# Mutating a minibinder against FMN reductase

Target, FMN reductase: MIITILTGSYNLNGTSNTLVNEFIRGASENGHEIHRYDTAHLDIHACTGCNRCGMDGECIFDDDMNEILKSILKSDLIVFATPIYYFAMTAPLKACIDRFYSQTMRISSKGLKSVLITTCWNTDDSTVNPVIWHYEKMVDYMNYENMGRIIARGSGTVNMMPKHFLTDSYELAKKL

Starting minibinder: VKFLDVAELKKMSPEDRERFIAEFFYLFDGGFHGYKDPDDPALIERARKFAESLDEAELERFLKFQKKTLEQAQ

Predicted complex (target, then binder):
């Protein structure tokens, strides 16, 4: 498969990126082609709602989103990887997702497989439920096929993170 | 706008399918393309090119997306 991975953390050594590294290890062992995009450090303008693209066209912004959209449109699987900030994904990842609008008719038509990898400090369900509901709504709206989720509670730092989440991320990718 | 299932769309002539897709593009156009009405030849041409770019499975998923989008507008 061709896999596009969108990461939302500013911390390249943080827990969500550590789980992505394990996902990539598992996926690479299966011979999958990996395209990883660090949305927190890429040049991605937020969608302004101008509708110049009409859901199927070029955006007015000429930035790093152009390469991300090309990658998504040739991919079989999209991975969303983010820590939980204020019960949601990070602002850079959300800005990237908002820009799907310019190709949203084509993306939603591909039948992409999807994966969620998310991390949080808290161990309770109430912290993660909003991001899970948001992901599930996007899966339904965009006609994604959910292939799995890694919901790494108690994972504020790499030293805190239960090691089974590393194995879970690797094994999820090995099953693809 | 009519809510058709995928089986009904598969039975449509290419021309009727293009008009169905063109109505969706017309409704969600922000006014920047300057379409006169749903029968605008430029709009029909855009809908035809879009439909031709999709295989059958992709077209079915687009119709599901179109239906969900129209339902949210209500």
């Amino acid at each position: 498969m061709i896999i596009t991975i969108l990461t939302g953390s500013y911390n390249l050594n943080g827990t969500s990126n550590t789980l992505v590294n394990e996902f990539i290890r598992g996926a690479s062992e299966n011979g999958h082609e990996i395209h990883r995009y660090d949305t927190a450090h890429l040049d991605i303008h937020a969608c302004t709602g101008c509708n110049r693209c009409g859901m199927d066209g070029e955006c007015i912004f000429d930035d790093d989103m152009n390469e991300i959209l090309k990658s998504i449109l040739k991919s079989d699987l999209i991975v969303f990887a983010t820590p939980i900030y204020y019960f949601a994904m990070t602002a850079p990842l959300k800005a990237c997702i908002d820009r799907f609008y310019s190709q949203t008719m084509r993306i939603s038509s591909k039948g992409l497989k999807s994966v969620l990898i998310t991390t949080c400090w808290n161990t309770d369900d109430s912290t993660v439920n909003p991001v899970i509901w948001h992901y599930e709504k996007m899966v339904d709206y965009m006609n994604y096929e959910n292939m799995g989720r890694i919901i790494a509670r108690g994972s504020g730092t790499v030293n805190m993170m239960p090691k089974h989440f590393l194995t879970d991320s690797y094994e999820l990718a090995k099953k693809l | 706008v009519k809510f058709l299932d995928v089986a009904e769309l598969k039975k449509m002539s290419p021309e009727d399918r293009e008009r169905f897709i063109a109505e969706f593009f017309y409704l969600f156009d922000g006014g920047f393309h300057g379409y006169k009405d749903p029968d605008d030849p430029a709009l029909i041409e855009r809908a035809r090119k879009f439909a031709e770019s999709l295989d059958e499975a992709e077209l079915e998923r687009f119709l599901k997306f179109q239906k969900k989008t129209l339902e949210q507008a209500q």

Every structure here, and every gain, loss or tie in binding, was computed rather than measured.

## 1. F28→L + F32→R + E58→K + R61→Q

Binder F28 touched target N51 and M55, and F32 lay against N51 and R52. Binder E58 met target S109, while R61 hydrogen-bonded to the backbone of S109 and K110. Relative to the starting design, the variant was predicted to bind worse. It could not be placed reliably on the target, and no single mutation could be blamed.

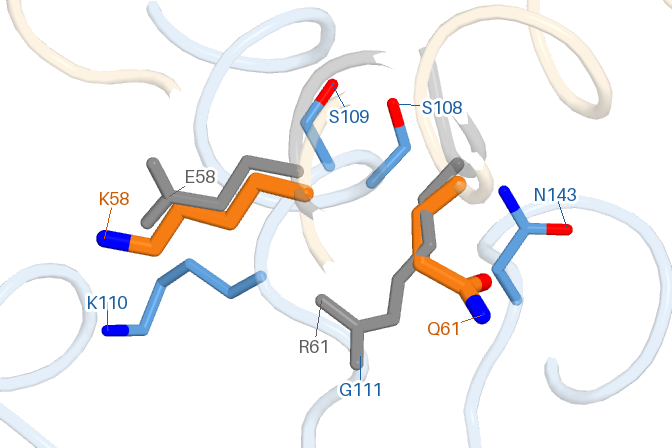
R61→Q and E58→K near target S109, K110 and N143, with old side chains gray, new ones orange and target residues blue. In every panel, a dashed line is a polar contact in that particular model; the text follows the consensus of the predictions, so the two can differ.

## 2. R46→M + R61→G

Both binder arginines hydrogen-bonded to target backbone, R46 at G54 and R61 at S109 and K110. Predicted binding strength fell below that of the current lead, still the starting design. The binding mode became uncertain, perhaps because neither new side chain could donate a hydrogen bond.

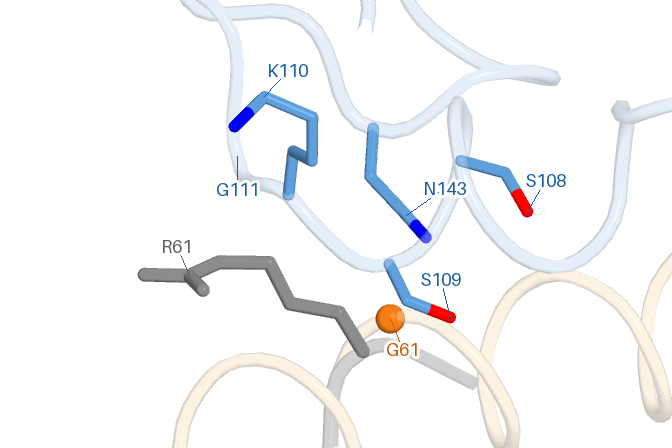
R61→G, laid onto the earlier design's pose, beside target S109, K110 and N143.

## 3. E58→H + F62→D

On the binder's fourth helix, E58 touched target S109 and F62 rested against target M105. In silico, the pair lowered affinity. No dependable pose emerged. A carboxylate would be a poor partner for methionine, though the histidine may also have contributed.

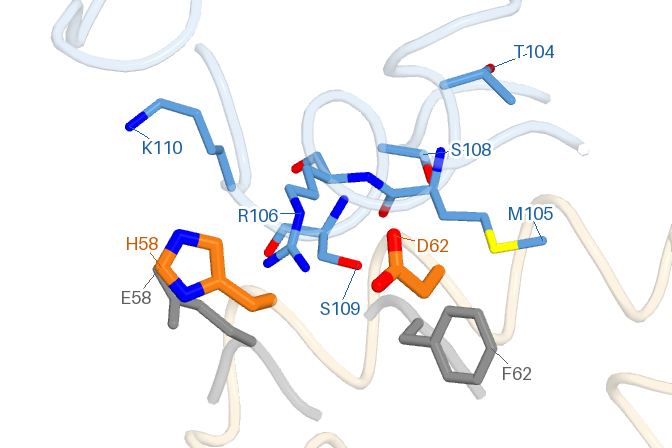
E58→H and F62→D, laid onto the earlier design's pose, near target M105 and S109.

## 4. E58→Y + R61→E

Binder E58 and R61 shared target S109, with R61 also reaching K110, G111 and N143. The modelled complex was likely looser than with the current lead, and its geometry was unresolved. Glutamate could not have donated arginine's hydrogen bonds, but its effect was inseparable from the tyrosine's.

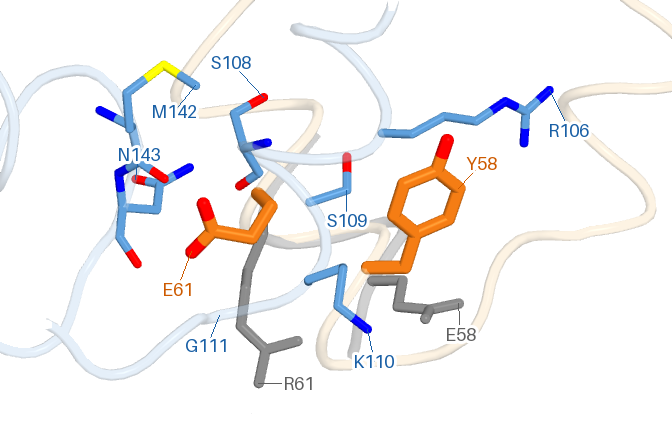
R61→E and E58→Y, laid onto the earlier design's pose, near target S109, K110 and N143.

## 5. F25→Q + D29→T

In the binder's second helix, F25 leaned on target M105 and D29 only grazed target N51. Predicted affinity improved, and this design became the current lead.

Binder Q25 kept the M105 contact and added a hydrogen bond to the backbone of target G54, while T29 settled against N51, G54 and M55. Binder F24 and F65 lost touch with M105. The target loop, with its accessible backbone and methionine, may suit an amide and a small, partly nonpolar neighbour, though neither mutation was tested alone.

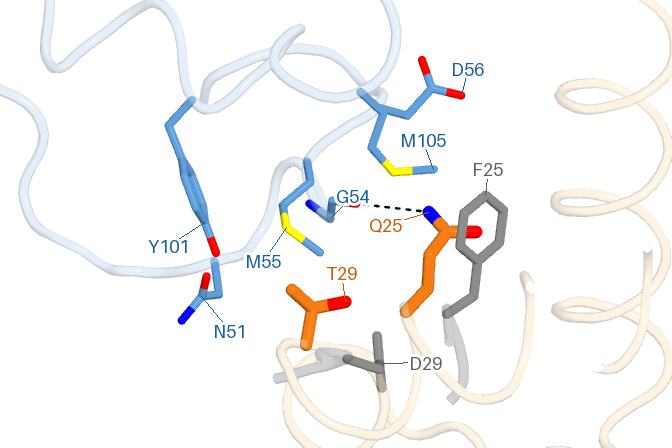
D29→T and F25→Q with target N51, G54, M55 and M105.

## 6. F32→A

Binder loop residue F32 now lay against target C50 and N51. Relative to the current lead, the alanine variant was predicted to bind about the same, and it was not kept. A32 still reached N51 and binder H33 picked up target G54, while binder T29 and F50 lost target M55 and D56, respectively. The ring seemed dispensable.

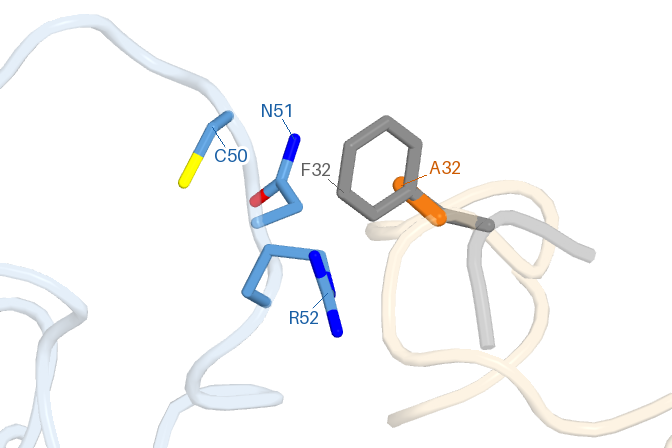
F32→A beside target C50, N51 and R52.

## 7. F28→V

In the current lead, binder F28 only brushed target N51 and M55. Computed binding strength was higher with valine, which was carried forward.

V28 made a steady contact with M55, although binder T29 lost its own. Binder H33 gained a hydrogen bond to target R52, and F65 returned to M105. A compact hydrophobic side chain probably fitted against the methionine more easily than the ring had.

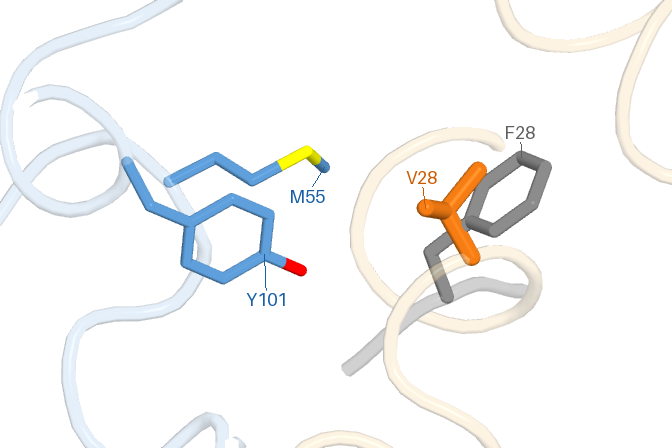
F28→V next to target M55 and Y101.

## 8. F32→A + H33→A

Binder F32 had shifted onto target C53 and G54, and H33 hydrogen-bonded to target R52. In silico, the double mutation raised affinity, giving a new lead.

A32 touched N51 and A33 touched R52. Binder T29 regained M55, while F50 lost D56. Smaller side chains may have let the two loops sit together more comfortably, outweighing the lost hydrogen bond. F32→A alone had been neutral, but on an earlier lead, so the credit could not go to H33→A alone.

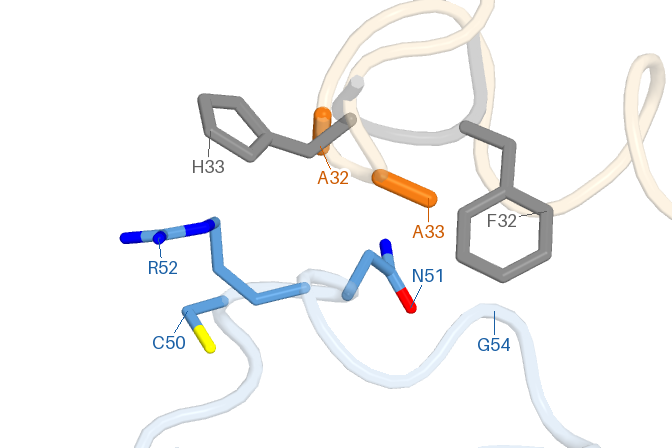
F32→A and H33→A, with the old binder laid onto the new pose, near target N51, R52 and G54.

## 9. I21→M + T29→S

Binder I21 lay at the fringe of target M105, and T29 sat against target N51, G54 and M55. The complex was predicted to be looser than with the current lead.

M21 found no lasting partner, and S29 only skimmed N51 and G54. Binder F24 and Q25 both lost M105, although F65 gained M55. Removing threonine's methyl group and disturbing the packing around M105 were both plausible causes.

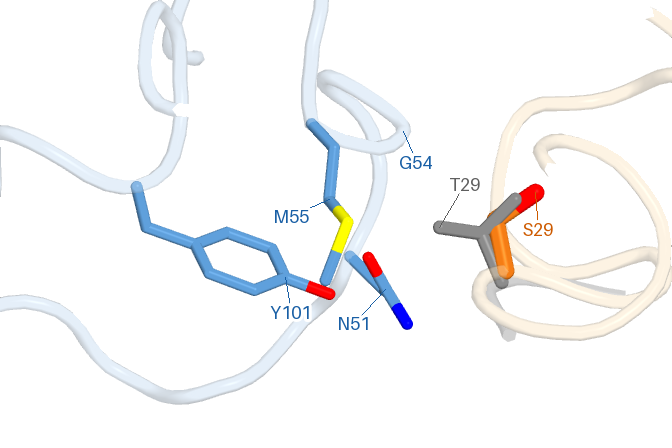
T29→S beside target N51, G54 and M55.

## 10. A32→W + A33→Y + E58→H + R61→Y

The binder's loop alanines touched target N51 and R52, while E58 and R61 met the target loop and helix end around S109. Predicted affinity was severely compromised, and no credible arrangement of the complex was found. So many rings may have crowded both patches, although position 32 had accommodated phenylalanine before.

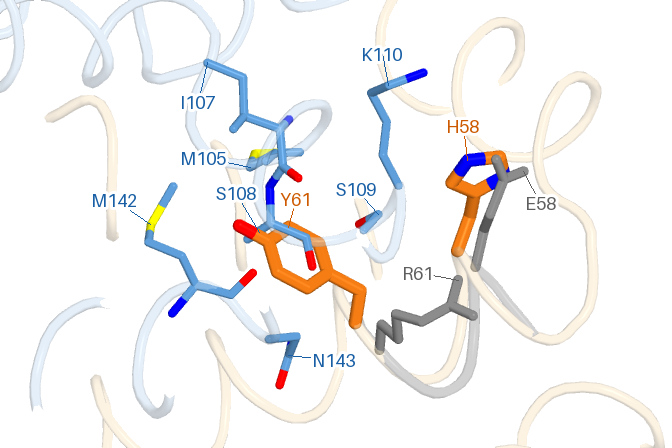
R61→Y and E58→H, laid onto the earlier design's pose, near target S109, K110 and N143.

## 11. I21→W

Binder I21 made only glancing contact with target M105. Relative to the current lead, the tryptophan variant was predicted to bind far worse.

W21 made no stable target contact, and binder F24 lost M105, as it had in the design containing M21. A larger residue here may disturb the neighbouring helix packing, but the contacts alone did not explain so large a drop.

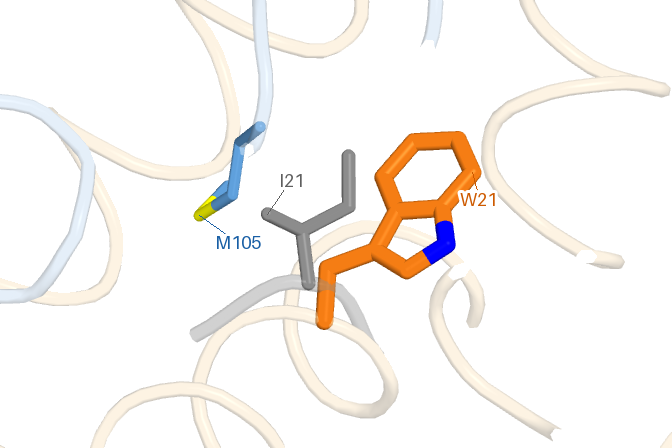
I21→W near target M105.

## 12. F24→W + A33→D + R46→T + E58→T

Binder F24 now bridged target M55 and M105, and R46 hydrogen-bonded to the backbone of target D56. Binder A33 and E58 touched target R52 and S109, respectively. Computed binding strength was far below that of the current lead. The variant had no trustworthy pose. Crowding at the methionines or the loss of arginine's reach could have been responsible.

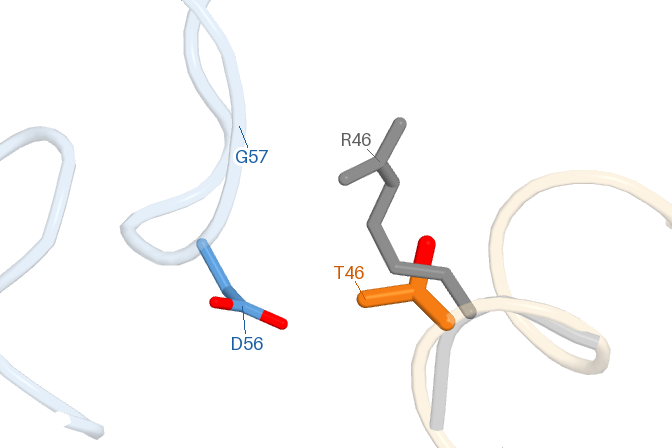
R46→T, laid onto the earlier design's pose, near target D56 and G57.

## 13. G31→E

Binder G31, in the loop after the second helix, had no persistent contact with the target. In silico, the mutation left affinity essentially unchanged, and the lead stood. E31 did not engage the target either, which probably explained why the added charge mattered little.

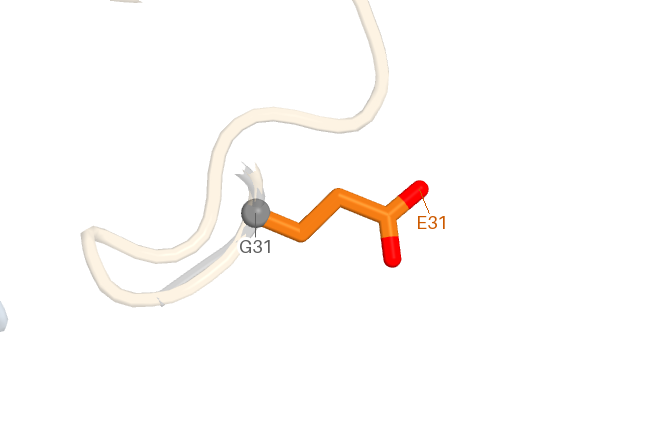
G31→E, with no target residue close enough to be drawn.

## 14. A33→V + F62→E

Binder A33 rested against target R52, and F62 against target M105. The modelled complex was likely much looser than with the current lead.

V33 made only faint contacts along target N51 to G54. E62 touched M105 and S109 and hydrogen-bonded to S108, and binder F50 regained D56, but T29 lost M55 and F65 lost M105. As with aspartate in design 3, a charge beside M105 was probably costly, even with a new hydrogen bond, although the valine could share the blame.

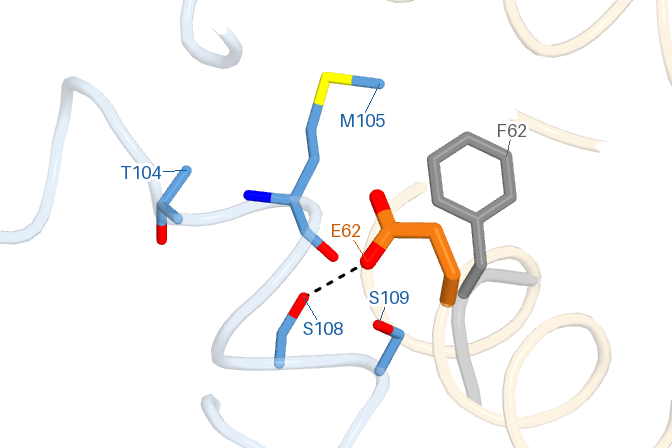
F62→E near target M105, S108 and S109.

## 15. V1→M + R17→Q + R61→N + Q66→A

Binder V1, R17 and Q66 had no regular target partners. R61 hydrogen-bonded to the backbone of target S109 and K110 and also contacted G111 and N143. Predicted affinity improved, and all four mutations were kept.

N61 retained the hydrogen bond to the S109 backbone and, through its own backbone, the one to N143, but gave up K110 and G111. M1, Q17 and A66 stayed clear of the target. Arginine was evidently not essential, yet the contacts did not explain the gain, which might have arisen within the binder itself.

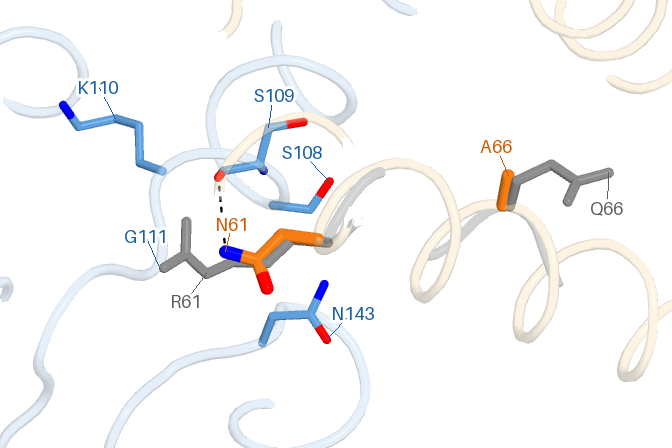
R61→N and Q66→A, with target S109, K110 and N143.

## The final design and what the target favors

Design 15 was the best overall, with a confidently modelled interface and far better predicted binding than the start. It combined the mutations of designs 5, 7, 8 and 15.

Final sequence: MKFLDVAELKKMSPEDQERFIAEFQYLVTGGAAGYKDPDDPALIERARKFAESLDEAELENFLKFAKKTLEQAQ

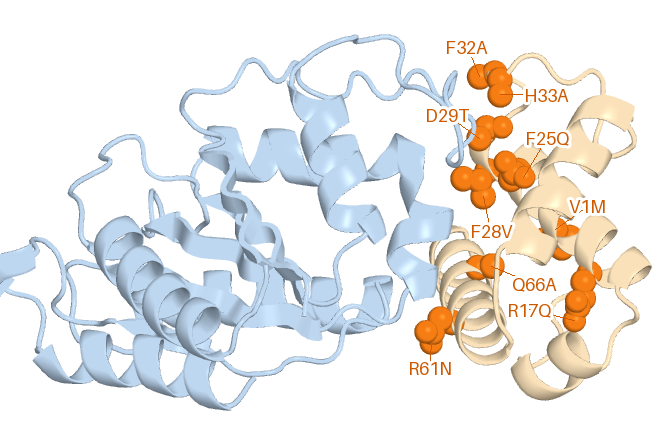
The final complex, with the target pale blue, the binder pale orange and side chains that differ from the start as orange spheres.

The predictions favor nonpolar cover for the target's two methionines. Binder F24, F50 and F62 surrounded M105, while F24, V28 and T29 met M55. Along the target loop from N51 to M55, they favor modest side chains: valine at binder position 28, threonine at 29 and alanines at 32 and 33. Of these, only the valine improved the prediction on its own.

Around that core, the models favor hydrogen-bond donors facing target backbone: binder Q25 to G54, R46 to D56, N61 to S109 and K68 to D140. Binder S53 bonded to target R106, and F65, T69 and Q72 gathered around target Y141, although these positions and K68 were never varied.

The predictions argue against tryptophan at binder position 21 and, less directly, against acids at 62 or losing the arginine at 46. Every design that changed E58 fared worse, but always with other mutations present. Among the replacements for R61, only asparagine appeared in an improved design; the similar glutamine did not, so the accompanying mutations may have mattered as much as its chemistry.